# Side-chain preferences of a minibinder against an archaeal DUF424 protein

The starting design is a 91-residue minibinder modelled against a DUF424 domain-containing protein from Archaea.

Target sequence: MYAKKHVKTIDDGSKRSVLALCDATVLGKVLEEGKVFLDLKTNAGFYNGTLVKPLQAQTMLEEALVDAHCSINAVGEKSVSCLAKALPSFKPEKTKSVQGVPHAHVYRV

Starting binder sequence: QSIAELERMLDDLADQIKDQQKKIHRMIQSGKSSKAELRAAAKELNRLIIEFLRVEKRLLGGGVKMIIVTEGFQPVMLPDEEEYAPYFNIQ

Modelled complex:
């Protein structure tokens, strides 16, 4: 899996972040099905960070979930499976797949 | 607004978000769009995603702090832009 953390300082000086997690096998693909357009080609730079093993991905996800200013963007079966382990309220069997690729975005609201 | 009305709004917003994502994809692939045009298109995508999350929060209940979306929403990666804006603007 590829993992990349993005951090932005917003206008009030506080920080927001997003953890992008992606299966290596889906990077560079453009996927479309129904209402979903999932572009890992033009947006490859959002995901193409460090290669991580499942345990490393799990630790990064757990750290992201305790930070109320950190969102998560996960693409692919392995990445979504790691998210489901870190976030028990997330049910991966209820996710839509696009051309066989599951995905989820955790927004802080 | 009724639950059915809010669900129609979500469906309409999801369609608009998909169309905007495809527009941005075409703009980047063409290489003919200015940085200002890409910035404006990304801001419109962010506006649509924020509106989607506001409607979804109303359906789920105003006390929710986390929304999980499987509609394929992605931030736009611009070198000098607010590429993560959908994750930072709903509080």
């Amino acid at each position: 899996m590829y993992a990349k953390k993005h951090v932005k300082t917003i206008d009030d000086g506080s920080k927001r972040s997003v953890l992008a997690l992606c299966d290596a096998t889906v990077l560079g693909k453009v996927l479309e099905e129904g209402k979903v357009f999932l572009d890992l080609k033009t947006n490859a730079g959002f995901y193409n960070g460090t290669l991580v093993k499942p345990l490393q991905a799990q630790t990064m996800l757990e750290e992201a979930l305790v930070d109320a200013h950190c969102s998560i963007n996960a693409v692919g079966e392995k990445s979504v499976s790691c998210l489901a382990k870190a976030l028990p309220s997330f049910k991966p069997e209820k996710t839509k797949s696009v051309q066989g690729v599951p995905h989820a975005h955790v927004y802080r609201v | 607004q009724s639950i059915a009305e809010l669900e129609r709004m979500l469906d309409d917003l999801a369609d608009q978000i998909k169309d905007q994502q495809k527009k941005i994809h075409r703009m980047i692939q063409s290489g003919k769009s200015s940085k200002a045009e890409l910035r404006a298109a990304a801001k419109e995508l962010n506006r649509l995603i924020i509106e989607f999350l506001r409607v979804e929060k109303r359906l789920l209940g105003g006390g929710v702090k986390m929304i999980i979306v499987t509609e394929g929403f992605q931030p736009v990666m611009l070198p000098d832009e607010e590429e993560y804006a959908p994750y930072f603007n709903i509080q």

The binder's first strand pairs with the target's C-terminal strand, making backbone hydrogen bonds to target His105, Tyr107 and Val109. Its first helix lies across target Phe37 and forms salt bridges with target Glu32 and Lys35. The loop after the first strand reaches target Phe46 and Tyr47, while the second helix and the tail add side-chain contacts.

All structures and binding outcomes described here are predicted, not measured. Each step mutates the template, meaning the best design so far, and is compared with it.

## The central loop and the C-terminal region

The first step is Gln74Met, in the binder's central loop. The glutamine rests against target Leu38 and hydrogen-bonds to Tyr47 and the backbone of Asp39. If this mutation is applied, predicted binding stays flat, and the template is unchanged. Methionine gives up the hydrogen bonds but lies against target Leu38, Leu40, Asn43 and Tyr47, so broader packing may offset the polar loss.

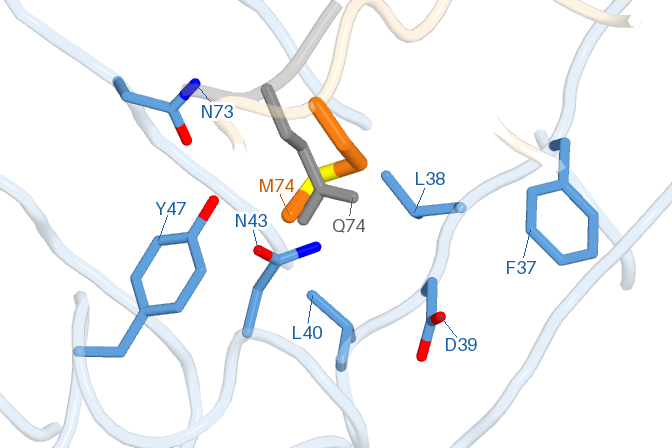
Gln74Met near target Leu38, Asp39 and Tyr47, with the old side chain gray, the new one orange and target residues blue. These views use one predicted model apiece and draw its polar contacts as dashes; some don't hold up in repeat predictions, and the text doesn't count them.

The next step pairs two loop mutations, Thr70Ser and Phe88Asp. The threonine contacts target Thr95 and bonds through its backbone to His103, while the phenylalanine only grazes target Lys8 and Ile10. The predicted result is a gain in binding, and both mutations enter the template. Serine adds contact with target Lys96 and a hydrogen bond to the His103 backbone. Aspartate sits loosely near target Arg16 and Arg108, where negative charge may be welcome. Either mutation could be responsible.

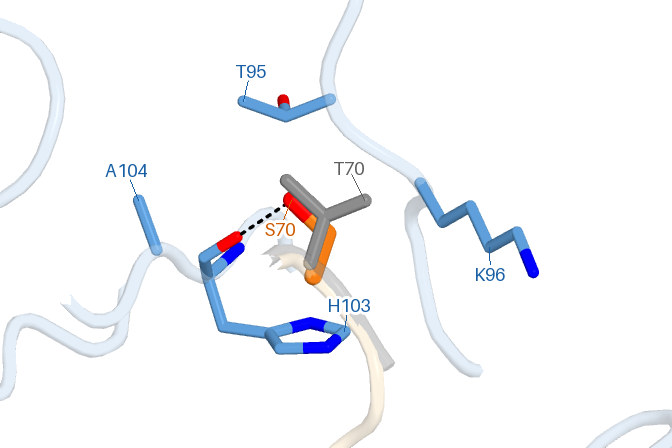
Thr70Ser beside target Thr95, Lys96 and His103.

Glu83Val alters a third-strand residue that has only marginal contact with target Lys8. The mutant shows enhanced predicted binding and becomes the template. Valine settles against target His6 and Phe46. A branched, nonpolar side chain generally suits a strand, and probably covers these rings better than a charged one.

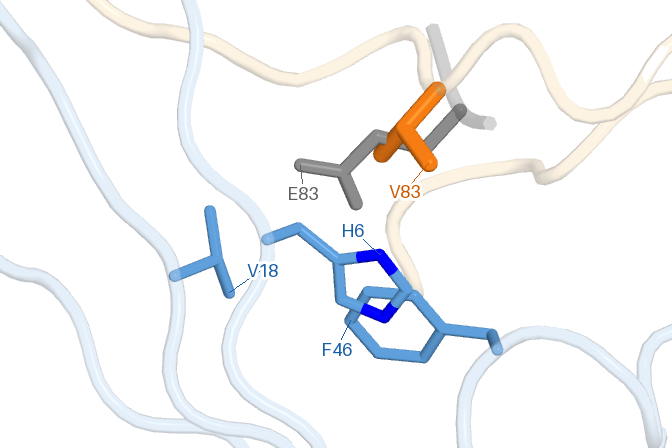
Glu83Val with target His6, Val18 and Phe46.

Pro86Ser replaces a tail proline that leans on target Tyr107. With this mutation, modelled binding holds level, and proline is retained. Serine scarcely reaches the tyrosine, which suggests that this contact contributes little or is offset by small shifts elsewhere.

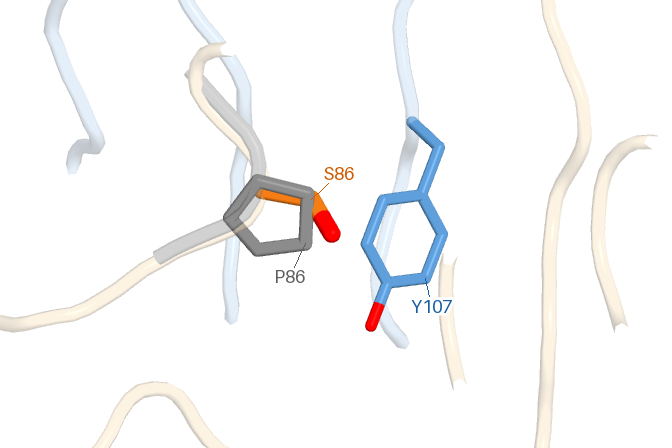
Pro86Ser next to target Tyr107.

## The paired strand and the first helix

Ile67Val and Val69Ala together shorten side chains in the binder's first strand, which touch target Val109 and Tyr107, respectively. The computed result is parity with the template, and neither is kept. Alanine loses the side-chain contact with the tyrosine, but both positions preserve their backbone hydrogen bonds. The pairing appears to matter more here than side-chain bulk.

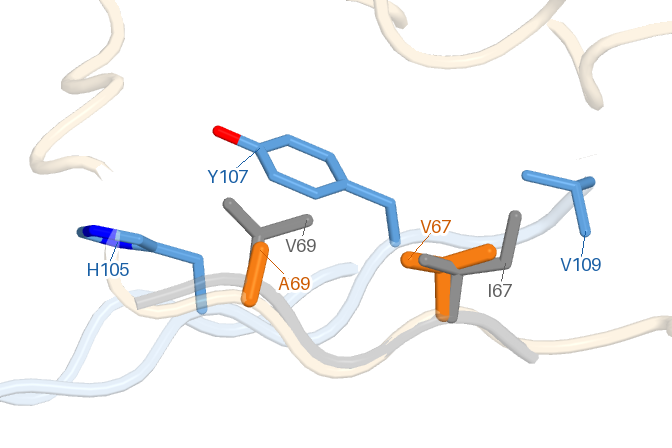
Ile67Val and Val69Ala along target His105, Tyr107 and Val109.

Ile28Asn puts a polar residue where the first helix meets target Thr42. Predicted binding is preserved, and the template stands. Asparagine still contacts the threonine, whose partly polar side chain seems able to accommodate either neighbour.

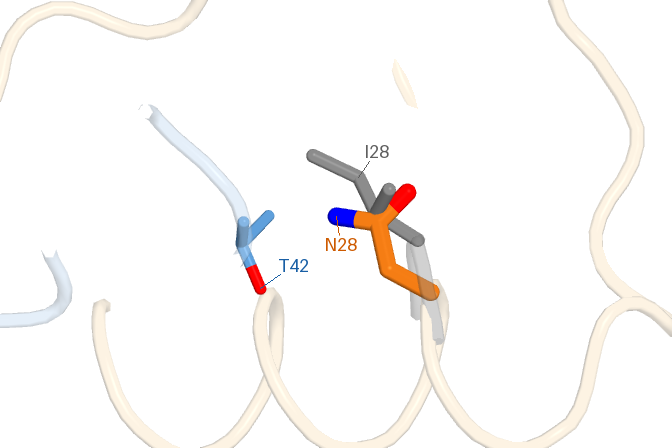
Ile28Asn beside target Thr42.

## Around target Tyr107 and Phe46

Phe73Leu lies in the central loop. In the template, the phenylalanine rests on target Tyr107, and its backbone hydrogen-bonds to target Asn73. When leucine is substituted, predicted binding goes up, and the mutation is carried forward. Leucine packs against both target His105 and Tyr107, and its backbone bonds to each. The smaller side chain may let the loop seat more closely, outweighing some contacts lost between the first helix and target Phe37.

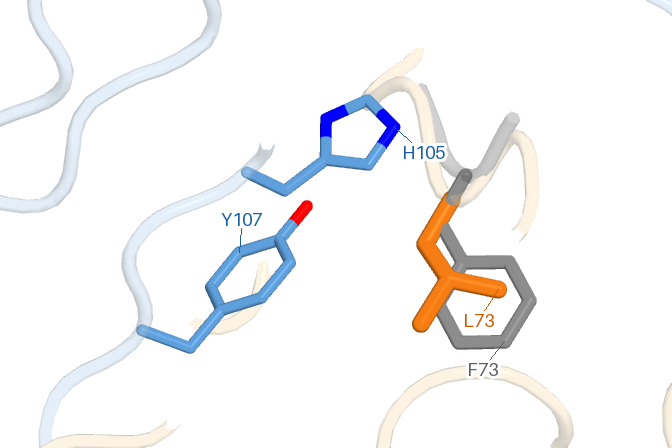
Phe73Leu with target His105 and Tyr107.

Met77Asp changes a second-strand residue that covers target Gly45 and Phe46 and bonds through its backbone to Asn43. The prediction is a loss of binding relative to the template, so methionine stays. Aspartate keeps these contacts and even adds a hydrogen bond to the backbone of target Phe46. The likely cost is stripping water from a charge beside an aromatic ring, and binder Leu73 and Gln74 also lose contacts.

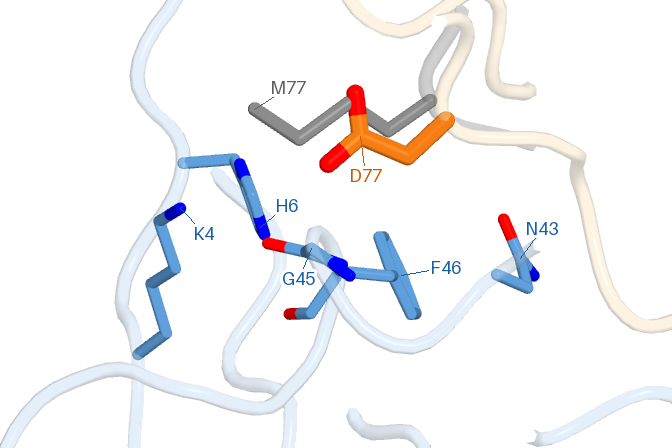
Met77Asp near target Asn43, Gly45 and Phe46.

Leu53Val shortens a second-helix residue that abuts target Tyr107. The mutant retains about the same predicted binding and is not adopted. Valine still reaches the ring, and binder Ile49 comes into contact with it too, perhaps making up for the lost volume.

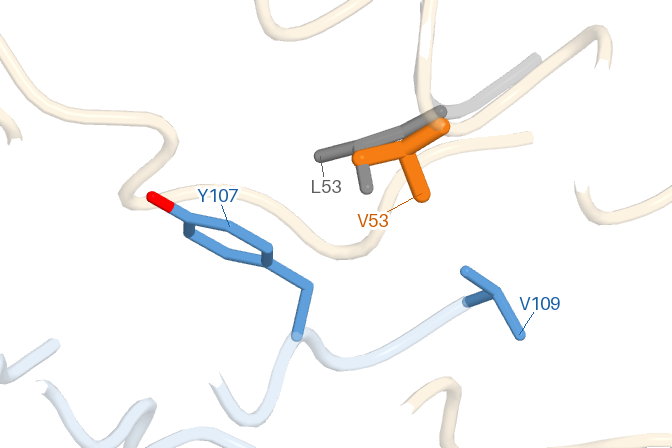
Leu53Val near target Tyr107 and Val109.

Pro75Leu and Ile90Met are made together. The central-loop proline contacts target Phe46 and Asn73, with a backbone hydrogen bond to Asn43. The tail isoleucine touches target Val109 and pairs with the backbone of Arg108. If both are replaced, predicted binding goes down, and the pair is set aside. Leucine meets target Val18 and Phe46, and methionine stays on Val109, but both backbone bonds disappear. Altered loop geometry is a plausible cause, although the mutations' effects cannot be separated.

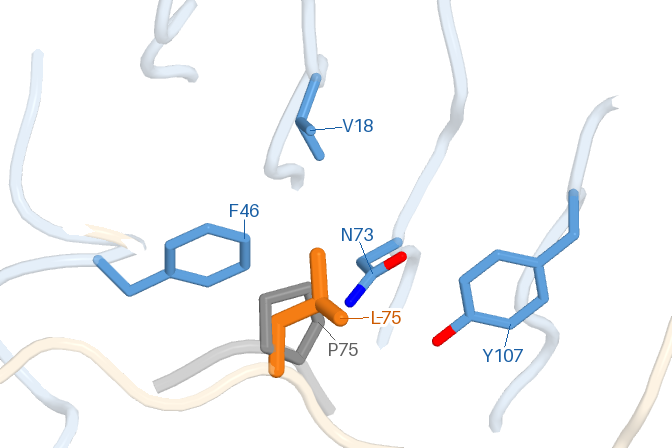
Pro75Leu among target Val18, Phe46, Asn73 and Tyr107.

Ile49Met concerns a second-helix residue that now only brushes target Tyr107. Modelled binding is on a par with the template, which keeps isoleucine. Methionine makes similarly faint contact, consistent with a position at the margin of the interface.

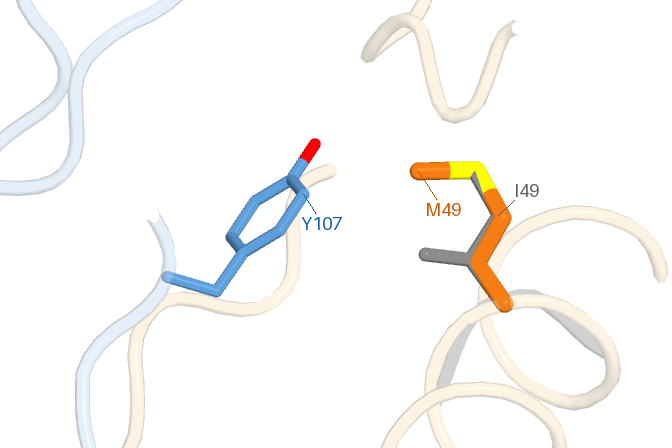
Ile49Met near target Tyr107.

## Contacts of the loops and adjoining strands

Glu71Tyr is combined with Asn89Glu. The central-loop glutamate forms a salt bridge with target Lys96, while the tail asparagine hydrogen-bonds to target His69 and touches Arg108 and Val109. The double mutant's predicted binding is maintained, and the template remains as it is. Tyrosine lies against the lysine without a salt bridge, and the new glutamate finds no stable partner. The original polar contacts may be worth little because water competes for them.

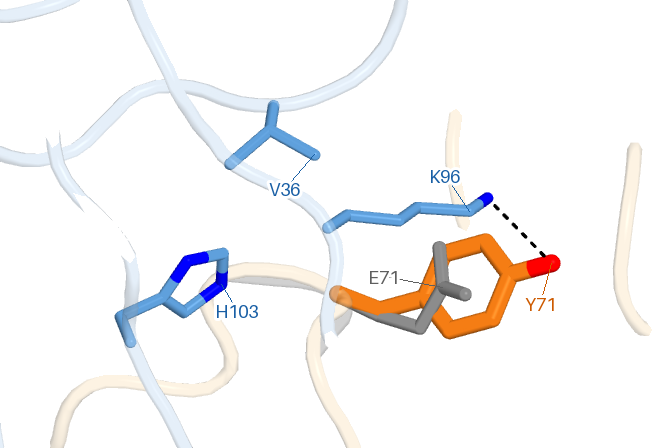
Glu71Tyr with target Val36, Lys96 and His103.

Pro75Phe changes only the proline that sits against target Phe46 and Asn73. With phenylalanine in its place, predicted binding falls, so proline is kept. The ring reaches target Val18, Phe46 and Tyr107, but the backbone bond to Asn43 is lost, and binder Leu73 no longer packs against target His105. Both losses also occur in the Pro75Leu double mutant, suggesting that the compact, rigid proline holds a loop shape that larger residues disturb.

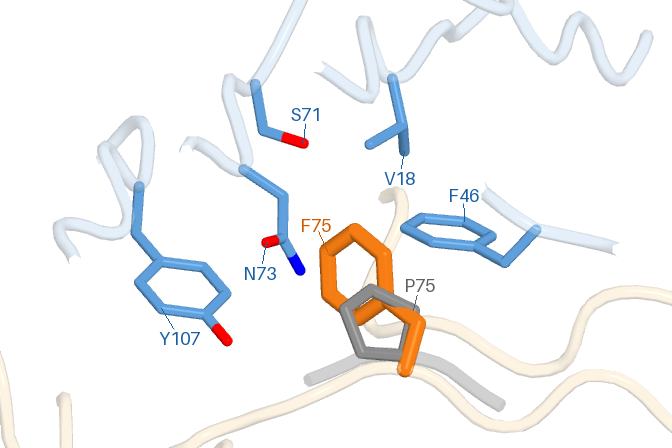
Pro75Phe among target Val18, Phe46, Asn73 and Tyr107.

Asn89Ser revisits the tail residue that contacts target His69, Arg108 and Val109. The variant matches the template in computed binding and is not carried forward. Serine makes no lasting contact, and binder Ile90 loses its backbone bond to target Arg108. As with glutamate at this position, these interactions appear dispensable.

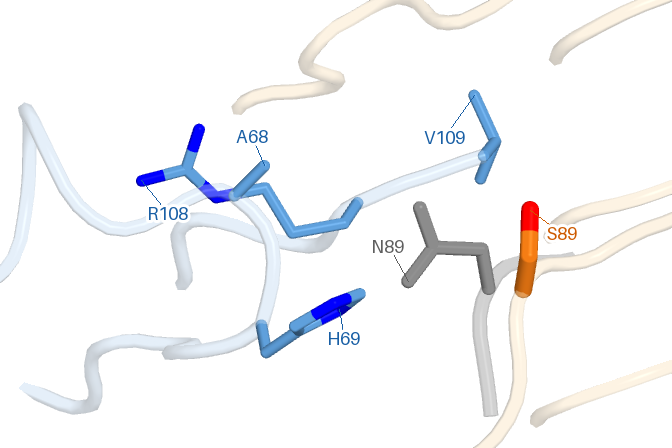
Asn89Ser near target His69, Arg108 and Val109.

Tyr87Phe removes the hydroxyl from a tail residue lying across target Lys8, Arg16, Ser17 and Val18. Predicted binding is preserved, and tyrosine stays in the template. Phenylalanine covers the same residues, so the ring probably supplies the packing without help from the hydroxyl.

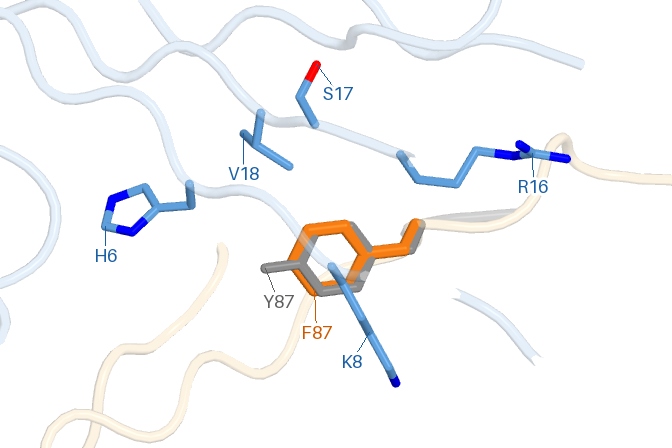
Tyr87Phe with target Lys8, Arg16, Ser17 and Val18.

Ile68Val trims a first-strand side chain that meets target Phe90. If it is applied, expected binding stays flat, leaving the template unchanged. Valine keeps that contact and also touches target Val106, so either branched residue seems adequate for this nonpolar patch.

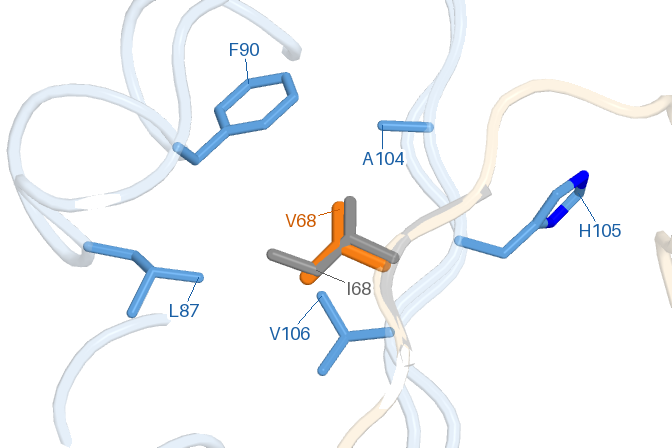
Ile68Val beside target Leu87, Phe90 and Val106.

Val83Ile is paired with Asp88Val. The third-strand valine rests on target His6 and Phe46, and the tail aspartate, in the current template, forms a salt bridge with target Arg16. The result is a predicted loss of binding, and neither mutation is kept. Isoleucine contacts the same rings, whereas binder Val88 only skims target Arg108 and Val109. Loss of the salt bridge is a plausible explanation, but crowding by isoleucine cannot be excluded, and the central loop also loses contacts with target Asn43 and His105.

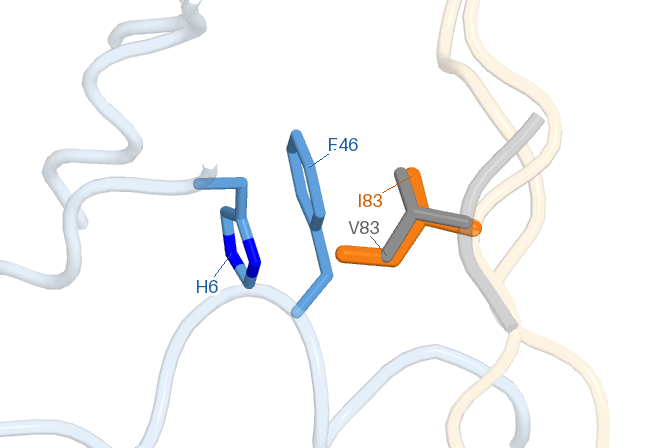
Val83Ile against target His6 and Phe46.

## The interface as a whole

The best design carries Thr70Ser, Phe73Leu, Glu83Val and Phe88Asp. Its predicted binding is far better than that of the starting design, and its interface is modelled with confidence.

Final binder sequence: QSIAELERMLDDLADQIKDQQKKIHRMIQSGKSSKAELRAAAKELNRLIIEFLRVEKRLLGGGVKMIIVSEGLQPVMLPDEEVYAPYDNIQ

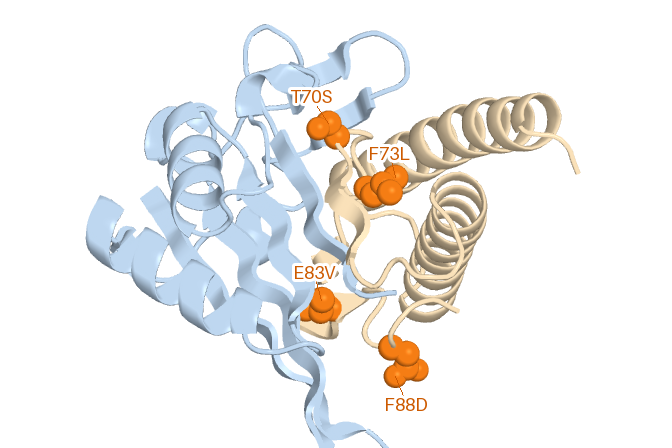
The final complex, with the target pale blue, the binder pale orange and side chains that differ from the start as orange spheres.

The predictions favor a binder that pairs a strand with target His105 to Val109 and seats a loop closely beside it, while a helix covers target Phe37 and complements the charges of Glu32 and Lys35. The clearest side-chain preferences are nonpolar. Binder position 73 favors leucine against target His105 and Tyr107. Around target Phe46, the preferred residues are proline at binder position 75, methionine at 77 and valine at 83. Binder Ser70, near target His103, and Asp88, near target Arg16, are favored as a pair, with their separate contributions unresolved.

The models tolerate the substitutions tried at binder positions 28, 49, 53, 67 to 69, 71, 74, 86, 87 and 89. They argue against acidic residues at binder positions 77 and 83, a bulky replacement for the proline at 75, and the combination of isoleucine at 83 with valine at 88.